A proline in a loop, flanked at the binding site by a helix bearing isoleucines and phenylalanines, is the landmark of this target, the cyclic di-GMP phosphodiesterase response regulator RpfG from Flavobacteriaceae.

Target sequence: MNNLSFFLIDDDEIFQFIMKNTIAEISPDIKIKFFSDGEKGMDFLKQNLGAATNLPDIILLDVNMPFMDGWEFLKEYKSLQTQIKKDVNIYLLTSSNNPHDIAMAKEISELSGYLVKPISKEGIKNLITNFPTTKWYNNEF

The starting design is a 65-residue minibinder: MKEEKLKIDIYKENGEIKVKLIIESRKGKIYDYELTFPEDTSEEDIEEEVEYVFKLYKKFVEEKQ

Modelled complex:
Amino acid sequence: MNNLSFFLIDDDEIFQFIMKNTIAEISPDIKIKFFSDGEKGMDFLKQNLGAATNLPDIILLDVNMPFMDGWEFLKEYKSLQTQIKKDVNIYLLTSSNNPHDIAMAKEISELSGYLVKPISKEGIKNLITNFPTTKWYNNEF
Amino acid sequence: MKEEKLKIDIYKENGEIKVKLIIESRKGKIYDYELTFPEDTSEEDIEEEVEYVFKLYKKFVEEKQ
């Protein structure tokens, strides 16, 4: 699966750079679009509901962001989900194994899993290989 | 020729391994970035990821100039 589209919704500029280069090393045909907060990511989704080529296959969603955090994004996404006419896998990004956040993530049906940063090249390959999936995923060592 | 300086601080906190990368540019500007690993992550796996991230982090610093 080689024409996948990623959205990375994360305000960490260094992490965005690392992910950009990691995905380019895996395949130059994979697209990635960056959003520095949940509100910008959500606005883009709402503006592109009728244009599947502009919509993501995989969303990497940070929890801790200013303005609209990852939890608020997921709440609004639930209202939007039936209007998105393609399979989308959403993975919550965390910088640590927070038992509370992990427990909350498991209760959200819109999520396909969570990823503890840093995310390895192998971890990204696994997401690509398993797309689309309904199975819960995490990258714990 | 002056070189970037790298400092790596590794410590355990709350059942996790923290790796802090600190780069001082040739112009004296400090960049830092922190990685978090589960406590039971092997030394080999940590070293591989740190080297990869460090390479990209240096590239990021150069491109921000």

At the outset, the binder's third strand lies against that proline, target P118, and reaches target I14 and I18. The binder's helix meets the target's helical stretch from E13 to T22, while its second strand approaches target loop residues S96 and N97. All structures here, and all verdicts on whether binding rises, falls or holds, come from computation rather than measurement.

## Round 1: L35->D

Does L35->D raise predicted binding over the starting design?

It doesn't; it lowers it sharply. Binder L35, on the third strand, rests against target P118, and with aspartate there the binder cannot be placed on the target with confidence. A short, charged side chain is probably a poor partner for the nonpolar proline ring. The starting design remains the current lead.

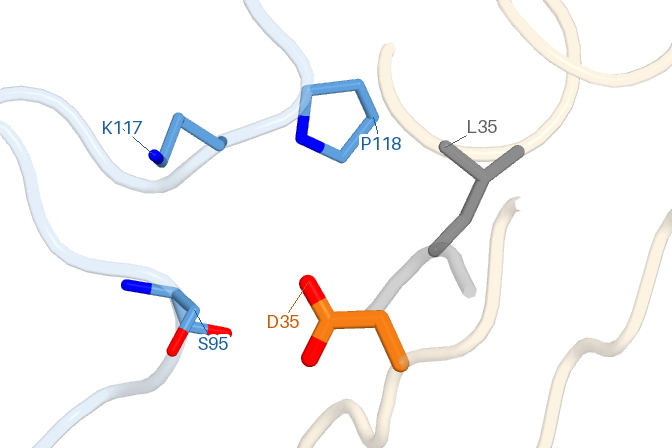
L35->D is laid onto the earlier pose, with the old side chain gray, the new one orange, and target S95, K117 and P118 blue. Dashes in these pictures mark polar contacts in a single prediction; the text follows the consensus of the predictions, so the two can differ.

## Round 2: K59->R

Would the K59->R variant be a stronger or a weaker candidate for binding?

Neither; it seems about equivalent in the prediction. Lysine at this binder helix position leans on target F17. Arginine keeps that contact and adds a hydrogen bond to target N21. An exposed hydrogen bond competes with water, which may be why it earns so little. K59 stays.

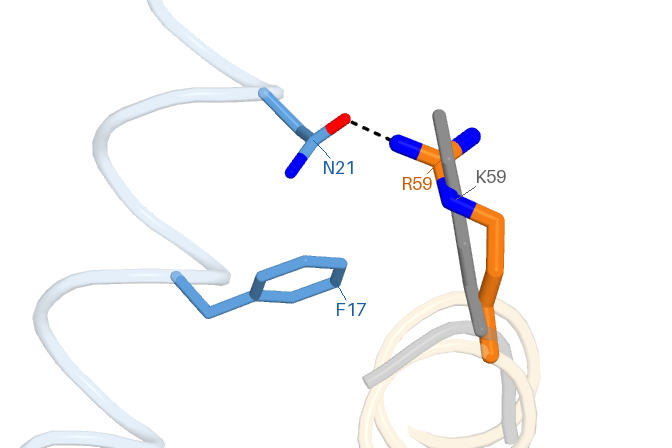
K59->R is shown beside target F17 and N21.

## Round 3: D32->E

The D32->E variant is predicted to bind better than the current lead. Agree or disagree?

Agree, it is predicted to bind better. Binder D32, on the third strand, only grazes target I14, and glutamate makes no lasting target contact. Elsewhere, binder E16 gains a hydrogen bond to target S96, while binder P38 leaves target F141. Contacts at position 32 don't explain the gain, though glutamate generally suits strands better than aspartate. E32 is carried forward.

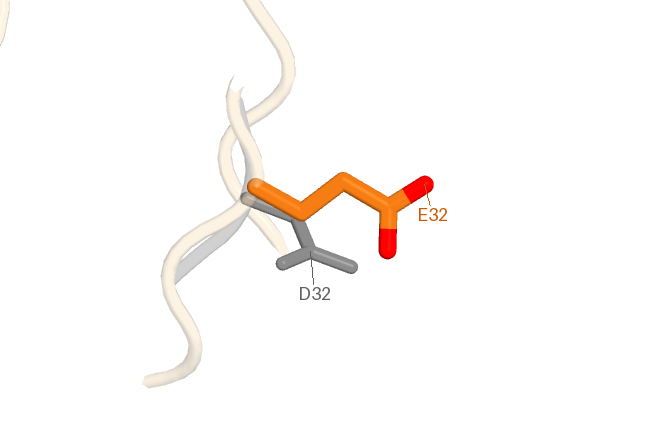
D32->E is shown with no target residue near enough to draw.

## Round 4: Y57->F

Briefly, what does Y57->F do to predicted binding?

It improves it. Both rings contact target I14 from the binder helix, so dropping the hydroxyl may simply suit a nonpolar neighbor. Contacts also shift nearby: binder Y33 now reaches target F15 and P118, while binder F37 and E49 lose touch with that proline. F57 joins E32 in the current lead.

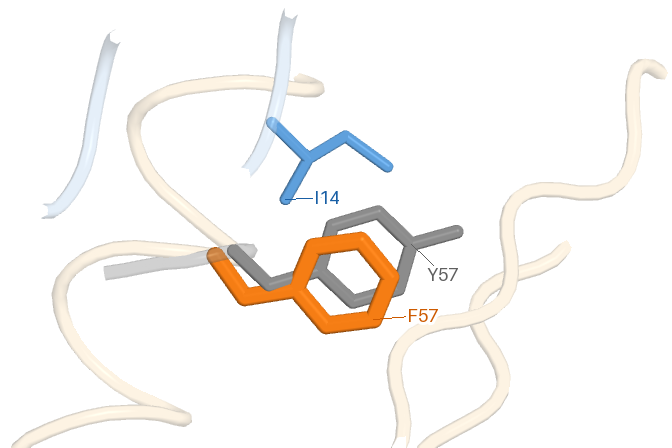
Y57->F is shown next to target I14.

## Round 5: E49->M

Does E49->M raise predicted binding?

It doesn't; computed binding is roughly flat. Binder E49, in the helix, touches target S120, and methionine reaches both that serine and target P118. Binder F37 regains the proline and binder Y52 settles against target E25, but binder Y33 gives the proline up. These gains and losses may offset one another. E49 stays.

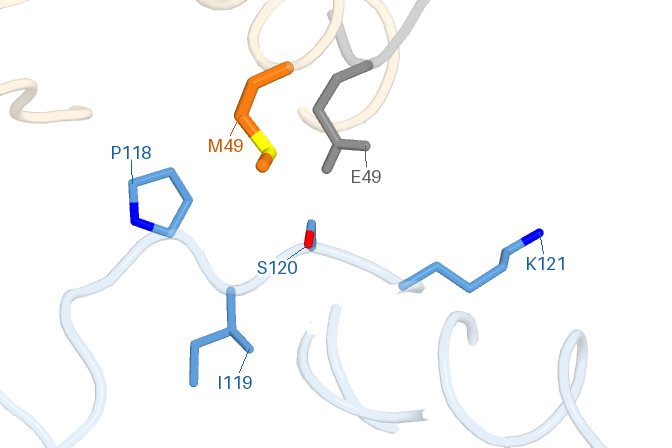
E49->M is shown with target P118, I119, S120 and K121.

## Round 6: Y33->W

Would the Y33->W variant be a stronger or a weaker candidate?

Neither; its modelled binding seems equivalent. From the third strand, binder Y33 spans target I14, F15, I18 and P118. Tryptophan keeps the helical partners, loses the proline and forms a hydrogen bond to target D12. Binder F37 and V53 pick up target P118 and I18, respectively. The larger ring apparently fits without a net benefit, and Y33 is retained.

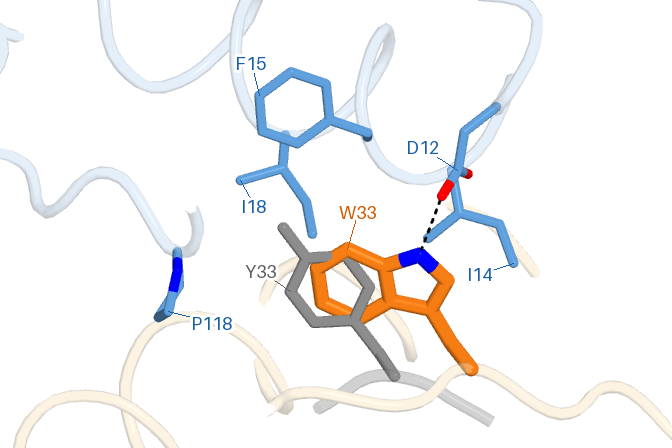
Y33->W is shown among target D12, I14, F15, I18 and P118.

## Round 7: Y52->A

The Y52->A variant is predicted to bind better than the current lead. Agree or disagree?

Disagree; it is predicted to bind worse. Binder Y52 extends from the helix to form hydrogen bonds with target T22 and E25 while lying against target K121. Alanine holds on to none of them. Tyrosine probably suits this spot by pairing a broad contact surface with a polar tip. It stays.

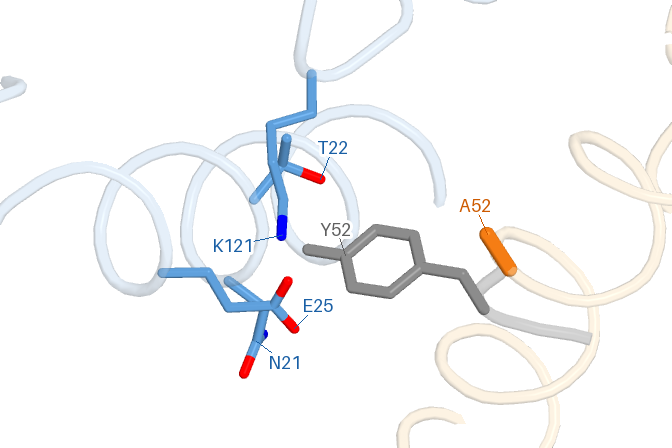
Y52->A is shown with target N21, T22, E25 and K121.

## Round 8: Y33->A

Briefly, what does Y33->A do to modelled binding?

It impairs it. Where the binder's tyrosine covers target I14, F15, I18 and P118, alanine merely brushes I14. Binder E16 gains a hydrogen bond to target N97, and binder T36 bonds to the backbone of target S95 and touches target V116. These additions apparently cannot make up for uncovering the hydrophobic patch, so Y33 remains.

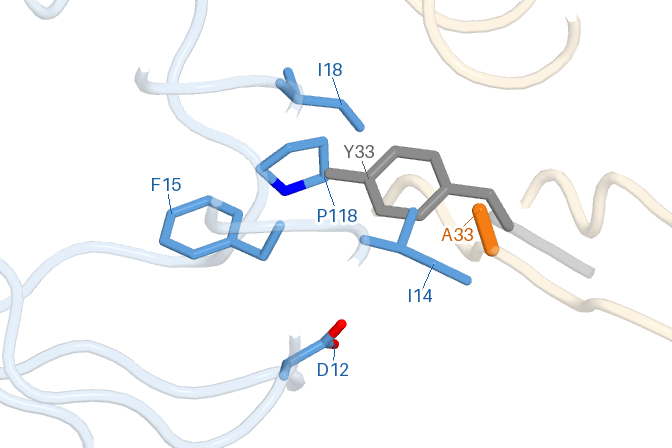
Y33->A is shown facing target D12, I14, F15, I18 and P118.

## Round 9: T36->W

Does T36->W raise predicted binding?

It does. Binder T36, on the third strand, only skims target S96 and P118. Tryptophan lies against target V116 and P118 and makes hydrogen bonds to the backbone of both. Binder E49 also gains a hydrogen bond to the backbone of target K121. The large indole plausibly fills space that threonine leaves open and seats the strand more closely. W36 is carried forward with E32 and F57.

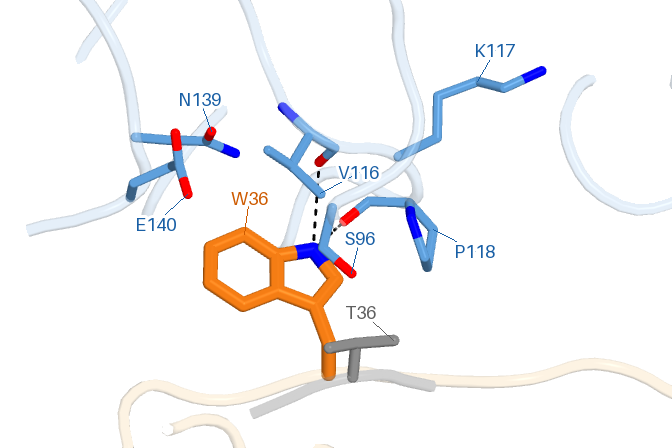
T36->W is shown with target S96, V116, K117, P118, N139 and E140.

## Round 10: F60->L

Would the F60->L variant be a stronger or a weaker candidate?

Much weaker, the prediction suggests. Binder F60, in the helix, nestles among target E13, I14 and F17, and leucine keeps only the latter two. Farther away, binder E16 loses its hydrogen bond to target S96, and binder W36 loses its bonds to the target backbone. The broad ring may help position the whole binder. F60 stays.

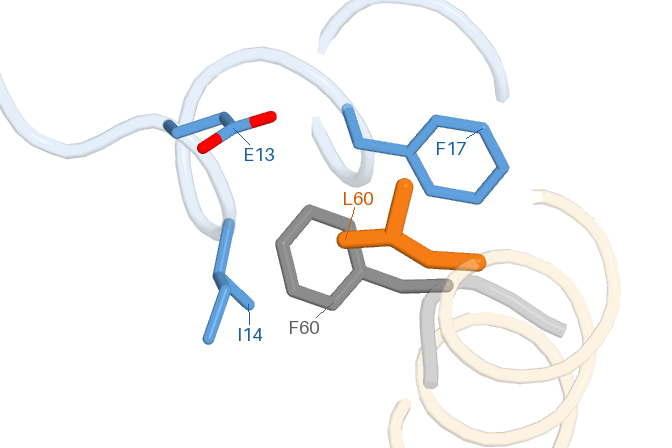
F60->L is shown against target E13, I14 and F17.

## Round 11: E49->M

With W36 now in the binder, the E49->M variant is predicted to bind better than the current lead. Agree or disagree?

Disagree; it is predicted to bind far worse. Binder E49 now bonds to the backbone of target K121 as well as touching target S120, and the methionine variant has no reliable placement on the target. The same substitution is neutral in round 5, before that bond appears, which suggests that glutamate has acquired a polar role methionine cannot fill. E49 is kept.

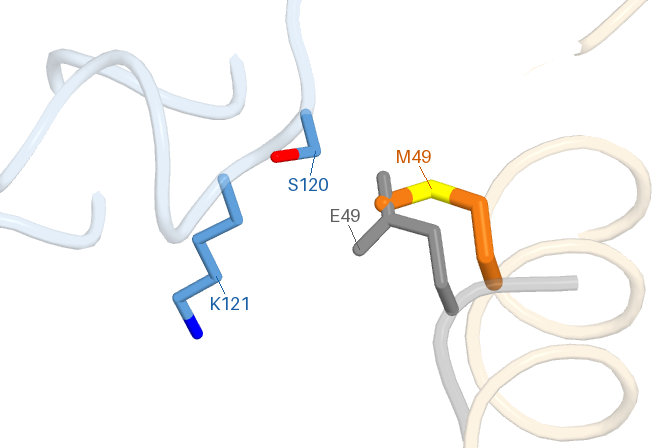
E49->M is laid onto the earlier pose near target S120 and K121.

## Round 12: L56->F

Briefly, how does L56->F affect computed binding?

It impairs it severely. Binder L56, in the helix, sits against target I18 and N21, and phenylalanine extends to target F17 and E25 as well. Binder K55 gains a salt bridge to target E25, and binder L35 meets target P118. However, binder Y33 leaves that proline, and the hydrogen bonds from binder E16 to target S96 and from binder W36 to target V116 disappear. The extra bulk may push the strands out of position. L56 stays.

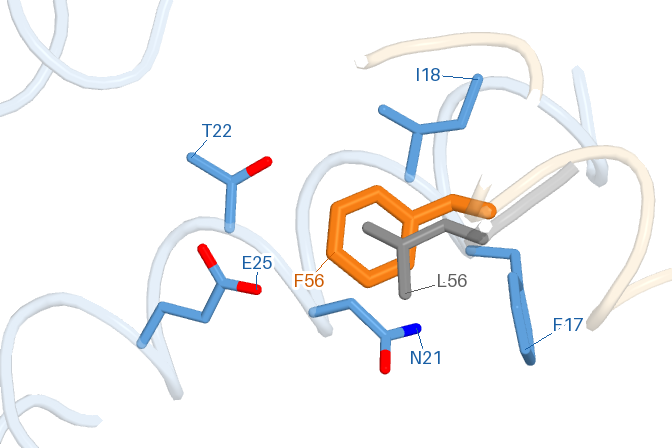
L56->F is shown with target F17, I18, N21, T22 and E25.

## Round 13: F60->Y

Does F60->Y raise predicted binding?

It doesn't; it lowers it. Tyrosine preserves the ring's contacts with target E13, I14 and F17 and adds a hydrogen bond to E13, but binder E49 loses its bond to the backbone of target K121. Together with the leucine result, this suggests a closely fitted site that prefers an unmodified phenyl ring. F60 is retained.

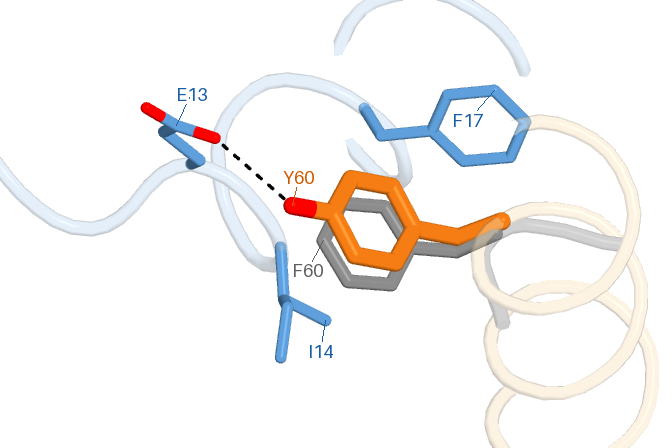
F60->Y is shown beside target E13, I14 and F17.

## Round 14: K18->P

Would the K18->P variant be a stronger or a weaker candidate?

Far weaker, as modelled. Binder K18, on the second strand, donates a hydrogen bond to target S96, whereas proline has no stable target contact. Binder Y33 parts from target P118 and binder W36 from target V116, although binder K59 gains a bond to target N21. Proline lacks a backbone amide hydrogen and probably distorts the sheet too. K18 stays.

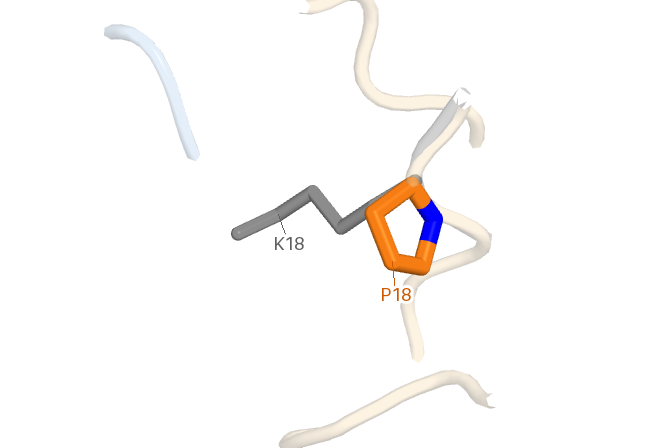
K18->P is shown with the old binder laid onto the new pose and no target residue near enough to draw.

## Round 15: E16->F

The E16->F variant is predicted to bind better than the current lead. Agree or disagree?

Disagree; its expected binding is worse. Binder E16, on the second strand, forms a hydrogen bond to target S96 but sits near the like charge of target E140. Phenylalanine removes both features and scarcely reaches target N97. Binder W36 now touches target S96, giving up target V116 and its backbone bond to target P118. The polar link seems worth more than relief from the repulsion, and E16 remains.

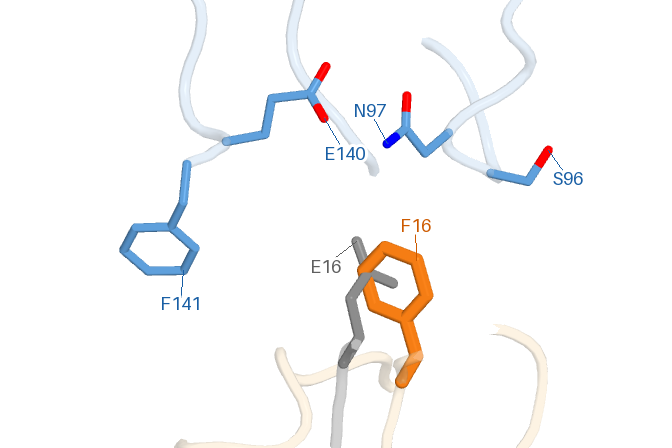
E16->F is shown with target S96, N97, E140 and F141.

## Round 16: E49->K

Briefly, what does E49->K do to predicted binding?

It impairs it greatly. The binder shifts on the target, and position 49 trades target S120 and K121 for target F17. Binder Y33 loses target P118, while binder E16 and W36 lose their hydrogen bonds to target S96 and V116, respectively. Lysine's side chain cannot accept a backbone hydrogen bond and may be repelled by target K121. E49 stays.

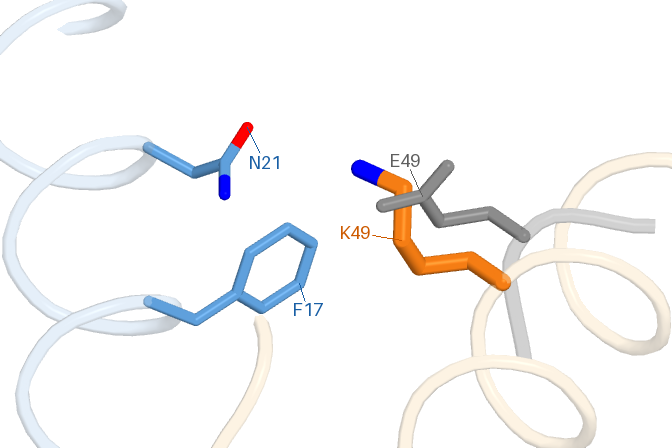
E49->K is shown near target F17 and N21, with the old binder laid onto the new pose.

## Round 17: L35->F

Does L35->F raise computed binding?

It doesn't; it lowers it steeply. In the current lead, binder L35 makes only glancing contact with target P118. Phenylalanine presses against the proline, while binder Y33 loses it. Binder W36 reaches target S95 and binder K59 bonds to target N21, but the hydrogen bonds from binder E16 to target S96 and from W36 to target V116 break. The new ring may crowd better-placed neighbors. L35 is kept.

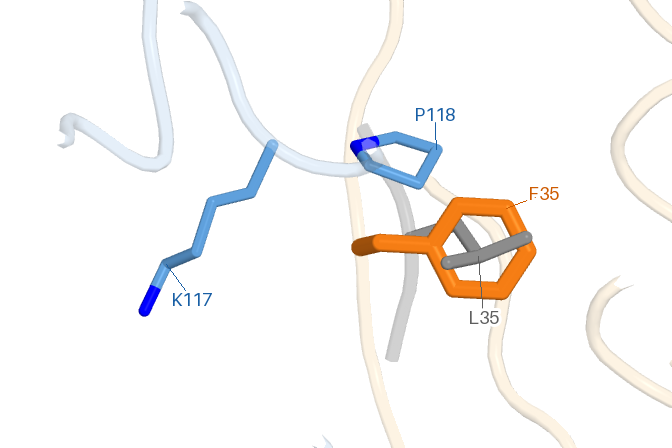
L35->F is shown near target K117 and P118, with the old binder laid onto the new pose.

## Round 18: Y33->F

Would the Y33->F variant be a stronger or a weaker candidate?

Weaker, it seems from the prediction. Phenylalanine covers target I14, F15, I18 and P118 just as tyrosine does, so the local contacts don't explain the drop. Binder E16, L35 and K59 gain contacts with target S96, P118 and N21, respectively, but binder W36 loses target V116 and its backbone bond to target P118. The hydroxyl may indirectly help align the strand. Y33 stays.

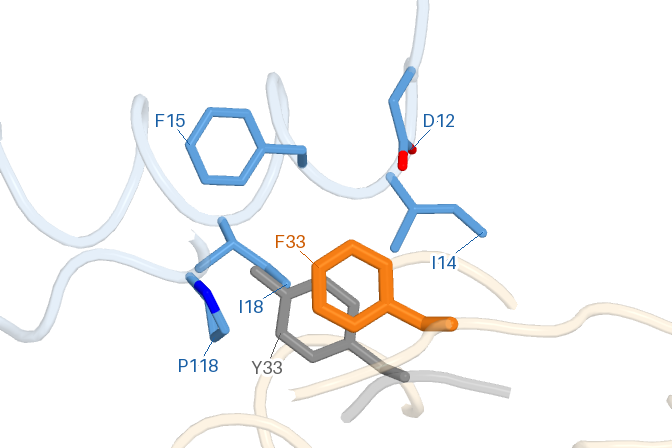
Y33->F is shown with target D12, I14, F15, I18 and P118.

## What this target wants from a binder

The best design combines D32->E, Y57->F and T36->W. It is predicted to bind far better than the starting design, and its interface is modelled with confidence.

Final sequence: MKEEKLKIDIYKENGEIKVKLIIESRKGKIYEYELWFPEDTSEEDIEEEVEYVFKLFKKFVEEKQ

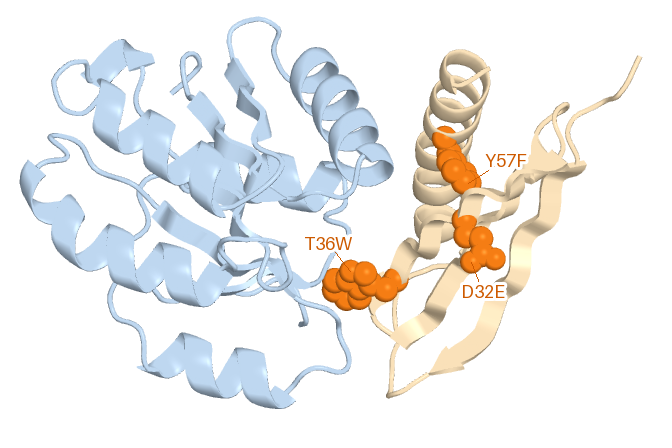
The final complex shows the target in pale blue and the binder in pale orange, with binder E32, W36 and F57 as orange spheres.

On the target's helical face, the predictions favor well-fitted hydrophobic side chains: phenylalanine at binder position 60 against target E13, I14 and F17, phenylalanine at 57 against target I14, and leucine at 56 against target I18 and N21. Binder position 33 does best with an aromatic ring bearing a polar group, tyrosine or tryptophan. Tryptophan at binder position 36 engages target V116 and P118, and many poorer variants lose its hydrogen bond to V116.

Around these contacts, the predictions favor polar partners: binder E16 and K18 for target S96, binder E49 for the backbone of target K121 once W36 is present, and binder Y52 for target T22 and E25. Glutamate is also preferred to aspartate at binder position 32, despite making no lasting contact.

The predictions argue against aspartate at binder position 35, bulky rings at 35 or 56, proline at 18, a reversed charge at 49, and trimming the rings at 33, 52 or 60. An added contact at one position is no assurance of better predicted binding, especially when it comes with losses elsewhere in the interface.